The binder covers a surface of a bacterial transglycosylase that runs from the N-terminus and nearby loops, across some strand residues, to a helical face rich in charged side chains.

Target sequence: MKVTCDGCNKAFDPTNKMLIEHRMQGDLIEVYFNCPICKKKHHVCWHNSETKNLQKLIHKAENAKDGEKVAEYRDKLKTAMDKLNNRT

The binder is a nanobody, numbered sequentially along its chain.

Starting design: EVQLQASGGGLVQPGGSLRLSCAASGIILSLSDMSWYRQAPGKQREVVATIRSDGSTIYQDSVEGRFTISRDMAKNTVYLQMNSLKPEDTAVYFCNAFDRVRRFQDYWGQGTQVTVSS

Folding the sequences together gives this model.
Amino acid sequence: MKVTCDGCNKAFDPTNKMLIEHRMQGDLIEVYFNCPICKKKHHVCWHNSETKNLQKLIHKAENAKDGEKVAEYRDKLKTAMDKLNNRT
Amino acid sequence: EVQLQASGGGLVQPGGSLRLSCAASGIILSLSDMSWYRQAPGKQREVVATIRSDGSTIYQDSVEGRFTISRDMAKNTVYLQMNSLKPEDTAVYFCNAFDRVRRFQDYWGQGTQVTVSS
């Protein structure tokens, strides 16, 4: 599925490898990507230590095939991400 | 709007095969974890197979070696190839998407019935 850059109006195929994480002040992490065509920076989301740890817990629970833990941690991650990224 | 359209269920004899499809819209597969879940009558819904955004796969022990999850990025579609079907595979199968980048939210498709019976 293609995404259109609002800086150059050209479409591209997004990949996970395009995501860049940058550590900020106070435990904050910015996730962003640069348009592969025009290089415009696009902010994606904020993370912190809690949300990064929850991502690790989800991965671990998936590998352990513990479906109840996966569901629990996904719900916690959504709540923490909504709070961190000012979503209601 | 995120929509997941599951299809491919049906009635099949033991030892038979079915291929489930989940056509996704509003979701980017390269940035999402995709899963098939199933729920048999009187049982809890359980994860059957997952394909992560990086392409790695995880299977429930009872289906490993018989089921294969895959995806077609051009069609934005996820598949579950189910071989050597057994009566215990009888369930409603659900497609699930987990957006790992922006929303961190589960999205669910409508179920498709799989029945393995003589």

No binding has been measured, so every structure and outcome here is a computed prediction. Initially, the binder's CDR1 lies by the target's Met1 and Pro14, CDR2 by His59, Glu62 and Lys65, and CDR3 by Leu19 and the helix carrying Arg74. Each design modifies the best design so far and is compared with it.

## Design 1: position 31

We change leucine 31 to serine in CDR1, where the leucine rests against the target's Asn16. Our model estimates that this diminishes binding. Serine only grazes Asn16, and although the binder's Ser30 gains a hydrogen bond there, that apparently does not replace the leucine's bulk.

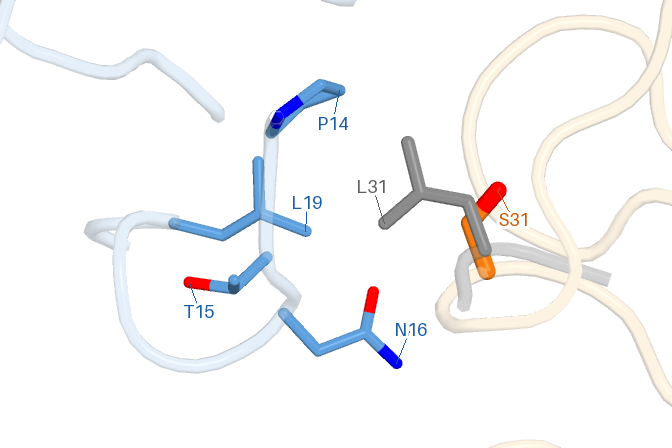
Leucine 31 to serine near Pro14 and Asn16, with the old side chain gray, the new one orange and target residues blue. These views use one predicted model apiece and draw its polar contacts as dashes; the text goes by what most predictions agree on, which may be fewer bonds.

## Design 2: position 105

Next is glutamine 105 to leucine, at a CDR3 site lying against the target's Lys78. With this change, predicted binding weakens. Leucine keeps the contact and a few others appear elsewhere, so the contacts offer no explanation. A polar side chain may simply suit this charged neighborhood better.

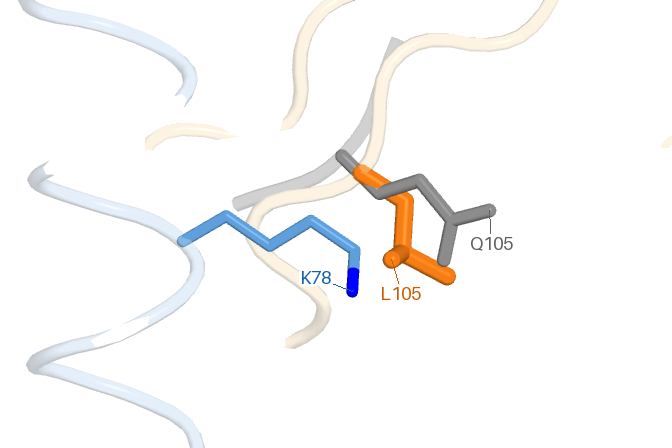
Glutamine 105 to leucine beside the target's Lys78.

## Design 3: position 58

In CDR2 we change isoleucine 58 to asparagine, replacing a side chain that leans on the target's Glu62 and Lys65. The variant is predicted to lose a great deal of affinity. Asparagine hydrogen-bonds to the Glu62 backbone but leaves Lys65, and the binder's Arg52 loses its hydrogen bonds to His59. The isoleucine probably helps seat the whole loop.

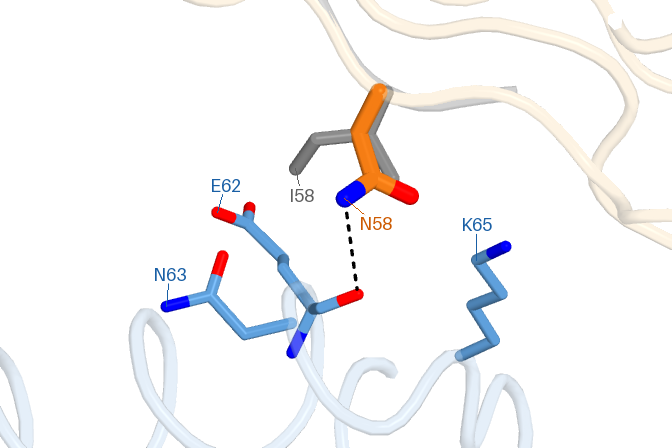
Isoleucine 58 to asparagine near the target's Glu62 and Lys65.

## Design 4: position 58

At the same site over Glu62 and Lys65, we try isoleucine 58 to phenylalanine. This is computed to be unfavorable for binding. The ring meets Glu62 but misses Lys65, and Arg52 again loses its hydrogen bonds to His59. Being hydrophobic seems insufficient here.

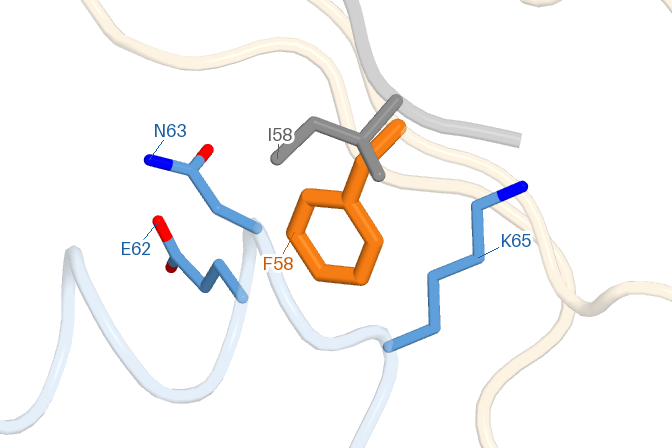
Isoleucine 58 to phenylalanine near the target's Glu62 and Lys65.

## Design 5: position 98

We change phenylalanine 98 to valine in CDR3, where the ring lies against the target's Arg74. By prediction, the mutant should bind less avidly. Valine still touches Arg74, but the binder's Asp106 loses its salt bridge to that residue. A flat ring may hold the arginine in position better.

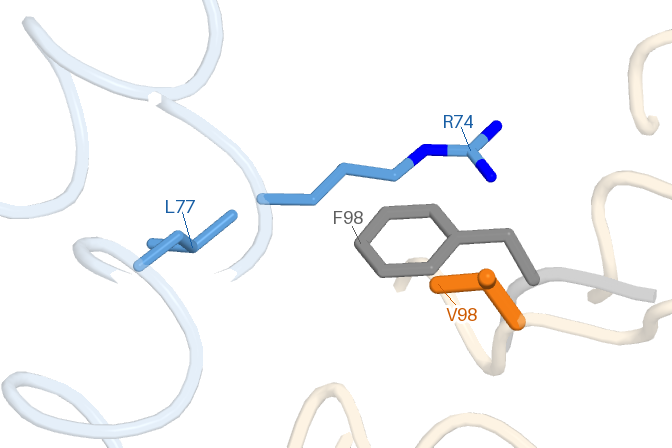
Phenylalanine 98 to valine by the target's Arg74 and Leu77.

## Design 6: position 105

Now we try glutamine 105 to glutamate, again where the glutamine meets the target's Lys78. Predicted affinity is roughly maintained, and we keep the glutamine. Glutamate preserves the contact and adds a salt bridge to Lys78. Such a pair may gain little because both charges must give up water to form it.

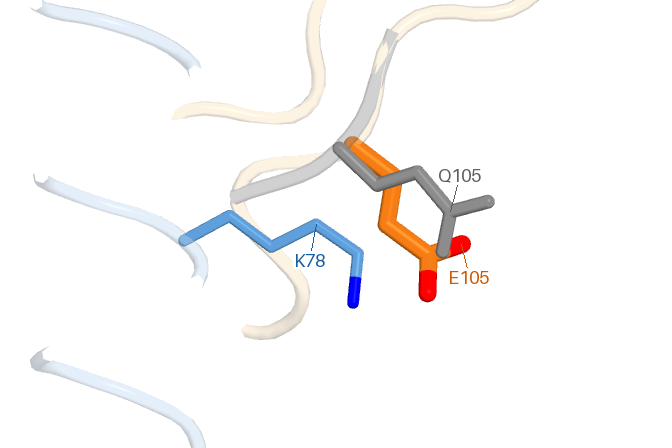
Glutamine 105 to glutamate beside the target's Lys78.

## Design 7: position 28

In CDR1 we change isoleucine 28 to phenylalanine, at a site touching the target's Met1 and Pro14. Our model estimates that this boosts binding, making it the best design so far. The ring keeps those partners and reaches Lys2 and Val3. That wider coverage probably outweighs the loss of contact between the binder's Leu31 and Asn16.

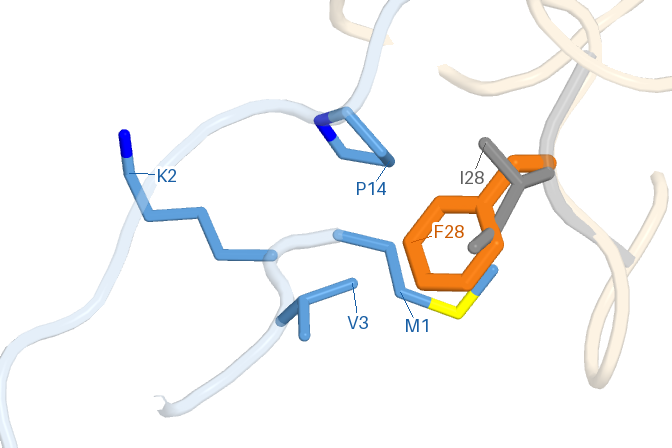
Isoleucine 28 to phenylalanine among the target's Met1, Lys2, Val3 and Pro14.

## Design 8: positions 98, 101 and 102

This design combines phenylalanine 98 to tyrosine, valine 101 to phenylalanine and arginine 102 to asparagine. The old CDR3 residues meet the target's Arg74, Leu19 and Arg87, respectively. With these changes, modelled binding weakens, and none is kept.

Tyr98 stays on Arg74, Phe101 adds Asn16, and Asn102 gains Val44 and another hydrogen bond to Arg87. However, the binder's Asn96 loses its hydrogen bond to Arg74, and Arg52 sits less snugly against His59. We cannot assign the result to any one change.

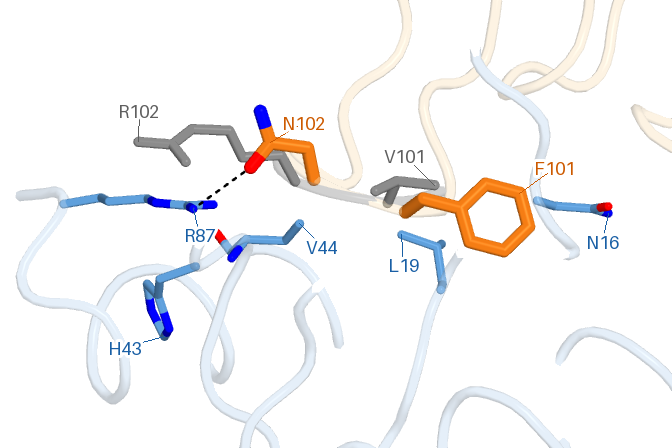
Valine 101 to phenylalanine and arginine 102 to asparagine near the target's Asn16, Leu19, Val44 and Arg87.

## Design 9: positions 28, 102 and 105

Here we combine phenylalanine 28 to isoleucine, arginine 102 to lysine and glutamine 105 to glutamate. The old residues touch the target's N-terminal patch, Arg87 and Lys78, respectively. The variant is expected to lose affinity. Lys102 keeps the backbone hydrogen bond to Arg87 and Glu105 pairs with Lys78, but Ile28 gives up Lys2 and Val3. Given the earlier single changes, removing the ring is the likeliest cause.

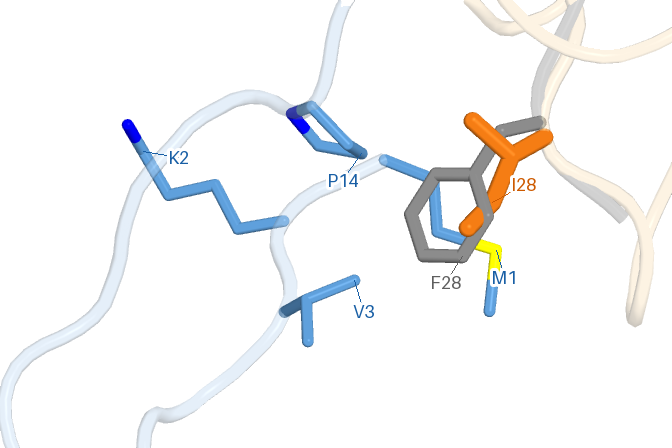
Phenylalanine 28 to isoleucine among the target's Met1, Lys2, Val3 and Pro14.

## Design 10: position 58

We change isoleucine 58 to glutamine, over the target's Glu62 and Lys65. This is predicted to be strongly unfavorable for binding. The model cannot place the binder reliably, so there are no contacts to interpret. As with asparagine, an amide seems a poor substitute for the branched hydrocarbon.

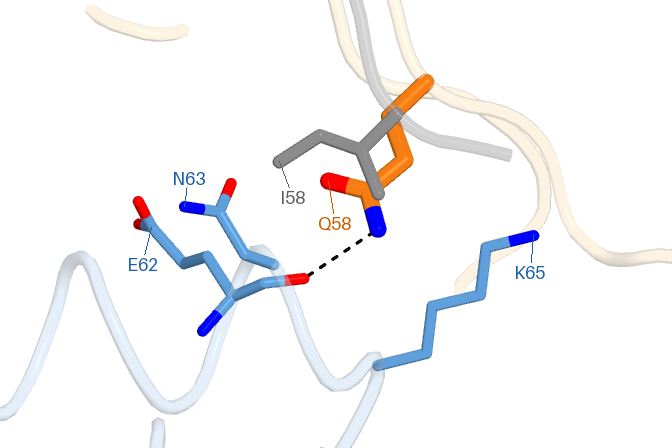
Isoleucine 58 to glutamine near the target's Glu62 and Lys65.

## Design 11: position 26

Next comes glycine 26 to aspartate, at a CDR1 site that just brushes the target's Met1. In the model, the mutant should bind much as the best design so far does, and the glycine stays. Aspartate is equally peripheral, which may explain the tolerance. The binder's Phe104 picks up Cys45 without evident benefit.

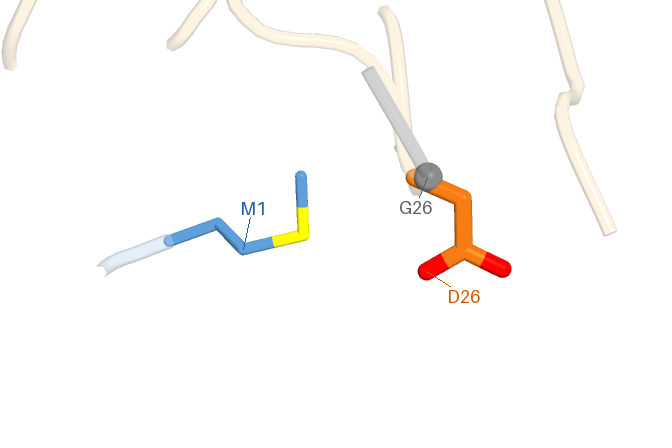
Glycine 26 to aspartate near the target's Met1.

## Design 12: position 27

Next door we change isoleucine 27 to leucine, another site only marginally in contact with the target's Met1. Predicted affinity decreases. Leucine is just as marginal, so the contacts do not account for the result.

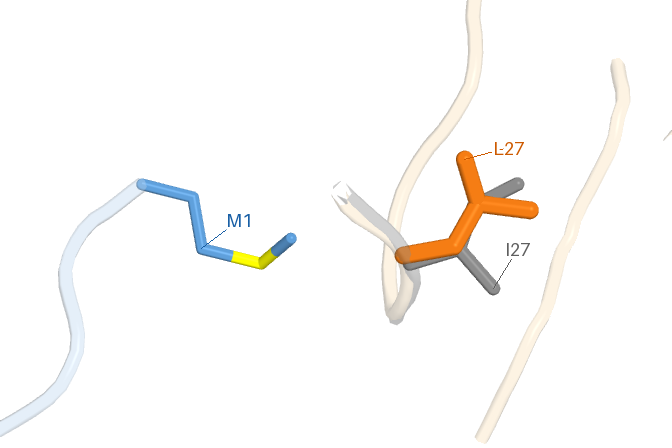
Isoleucine 27 to leucine near the target's Met1.

## Design 13: positions 30, 58 and 98

We combine serine 30 to alanine, isoleucine 58 to leucine and phenylalanine 98 to alanine. The serine hydrogen-bonds to the target's Pro14 backbone, the isoleucine touches Glu62 and Lys65, and the ring covers Arg74. Our model estimates that the combination greatly diminishes binding.

Ala30 cannot make the hydrogen bond, Leu58 retains only Glu62, and Ala98 has no stable partner. Asn96 also lets go of Arg74. Every CDR gives something up, so the losses may accumulate.

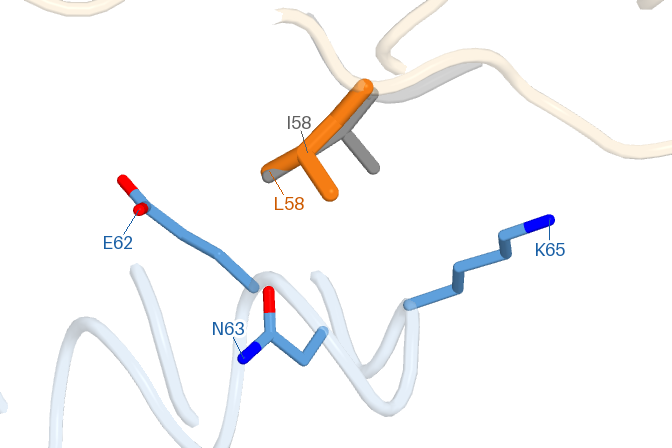
Isoleucine 58 to leucine near the target's Glu62 and Lys65.

## Design 14: position 58

Now we make isoleucine 58 to leucine alone, at the site against Glu62 and Lys65. With this change, computed binding weakens, though less than with the preceding combination. Leucine touches Glu62 but not Lys65. Since the two side chains are isomers, the position of the branch probably matters.

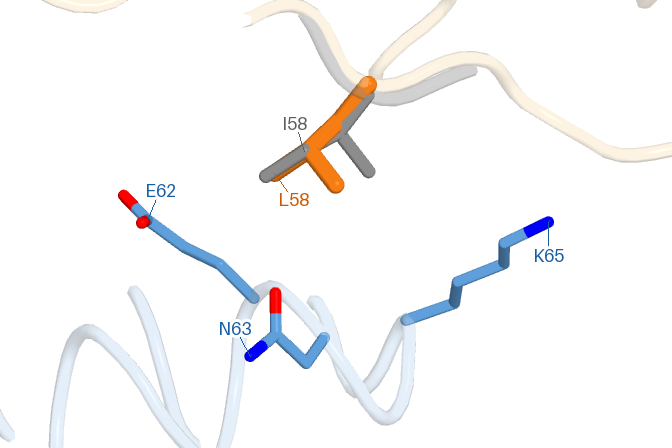
Isoleucine 58 to leucine alone, near the target's Glu62, Asn63 and Lys65.

## Design 15: position 98

We change phenylalanine 98 to isoleucine, replacing the ring against the target's Arg74. The variant is predicted to lose much of its affinity, and no dependable bound arrangement emerges. Together with valine, this suggests that a branched aliphatic side chain cannot stand in for the aromatic face, though it does not explain why isoleucine fares worse.

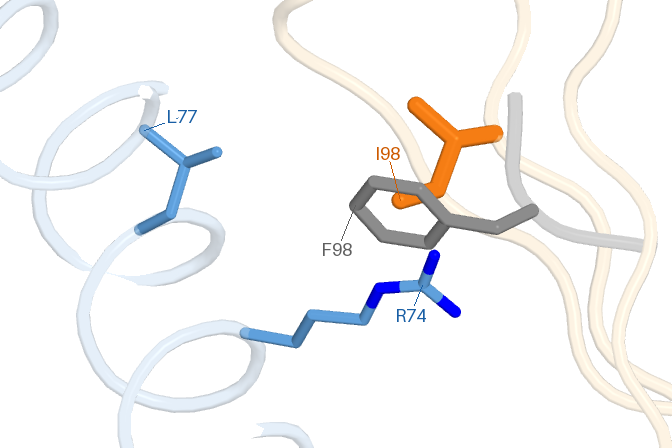
Phenylalanine 98 to isoleucine by the target's Arg74 and Leu77.

## Design 16: position 52

In CDR2 we change arginine 52 to tyrosine. The arginine hydrogen-bonds to the target's His59 and Asn63 and forms a salt bridge with Glu62. The change is modelled as highly unfavorable for binding, leaving the binder's placement uncertain. Tyrosine presumably cannot supply the positive charge and spread of hydrogen-bond donors that this site uses.

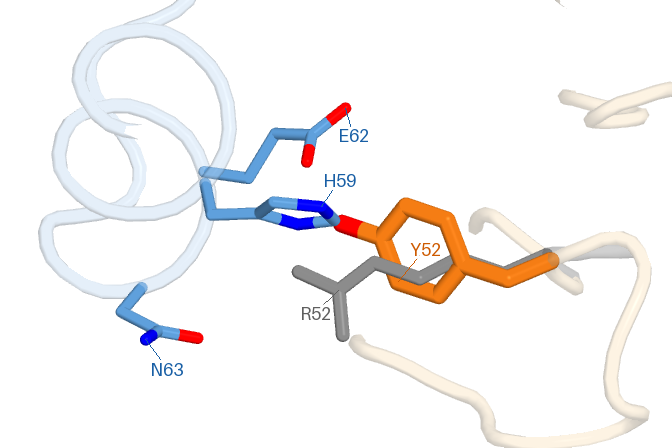
Arginine 52 to tyrosine by the target's His59, Glu62 and Asn63.

## Design 17: positions 100, 102 and 105

This design combines arginine 100 to isoleucine, arginine 102 to lysine and glutamine 105 to arginine. In CDR3, Arg100 skims the target's Gln55, Arg102 makes a backbone hydrogen bond to the like-charged Arg87, and Gln105 meets Lys78. By prediction, the mutant should bind more avidly, and all three changes carry forward.

Ile100 remains peripheral, Lys102 adds Val44, and Arg105 forms a salt bridge with Asp82 despite the nearby positive charges of Lys78 and Arg87. Phe98 also reaches Leu77, while Arg52 loses a hydrogen bond to His59. The new salt bridge and packing plausibly help, but no variant separates the contributions.

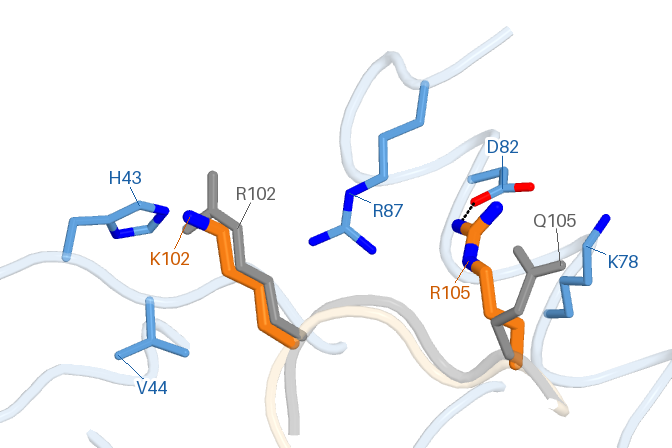
Glutamine 105 to arginine and arginine 102 to lysine near the target's Val44, Lys78, Asp82 and Arg87.

## Design 18: position 101

We change valine 101 to phenylalanine in CDR3, where the valine touches the target's Leu19. Predicted affinity increases, and the change is kept. The ring spans Leu19 and Val44, probably burying more hydrophobic surface. It was also present in design 8, whose predicted loss may therefore reflect the accompanying changes or the different background.

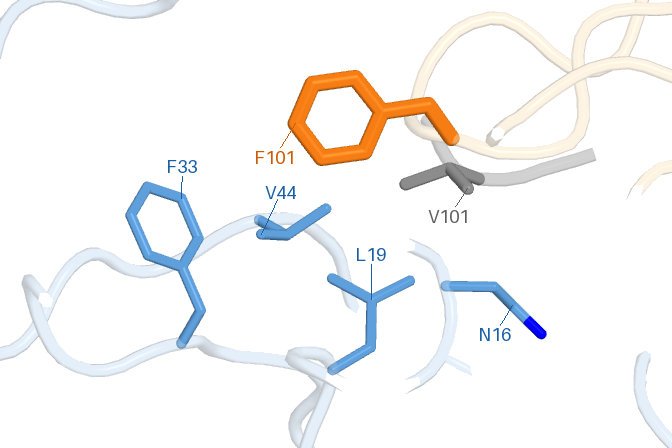
Valine 101 to phenylalanine near the target's Leu19, Phe33 and Val44.

## What this target wants

Design 18 is the best overall, carrying Phe28, Ile100, Phe101, Lys102 and Arg105. It is predicted to bind far better than the starting design, with a confidently modelled interface.

Final design: EVQLQASGGGLVQPGGSLRLSCAASGIFLSLSDMSWYRQAPGKQREVVATIRSDGSTIYQDSVEGRFTISRDMAKNTVYLQMNSLKPEDTAVYFCNAFDIFKRFRDYWGQGTQVTVSS

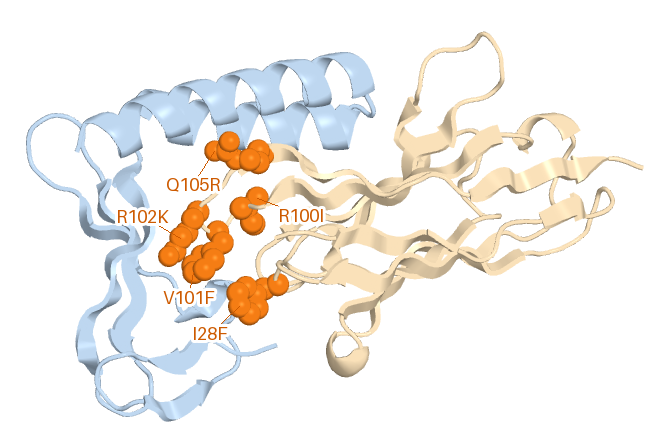
The final complex, with the target pale blue, the binder pale orange and side chains that differ from the start as orange spheres.

The predictions favor aromatic rings at binder position 28, against the target's N-terminus and Pro14, and at 101, against Leu19 and Val44. They favor keeping Phe98 over Arg74, which also engages the binder's Asn96 and Asp106. In CDR2 they favor Arg52 for His59, Glu62 and Asn63, alongside isoleucine at 58, which outperforms every replacement tried. Leucine is preferred to serine at 31, and isoleucine to leucine at 27.

Ile100, Lys102 and Arg105 are supported only as a group. The binder's Phe104, against His47, Leu77 and Met81, and its Asp61 and Glu64, paired with Lys65, remain in the interface but are untested.

The predictions argue against amides at 58, aliphatic residues at 98, tyrosine at 52 and leucine at 105. They also caution against assuming that an added salt bridge or a conservative swap will help.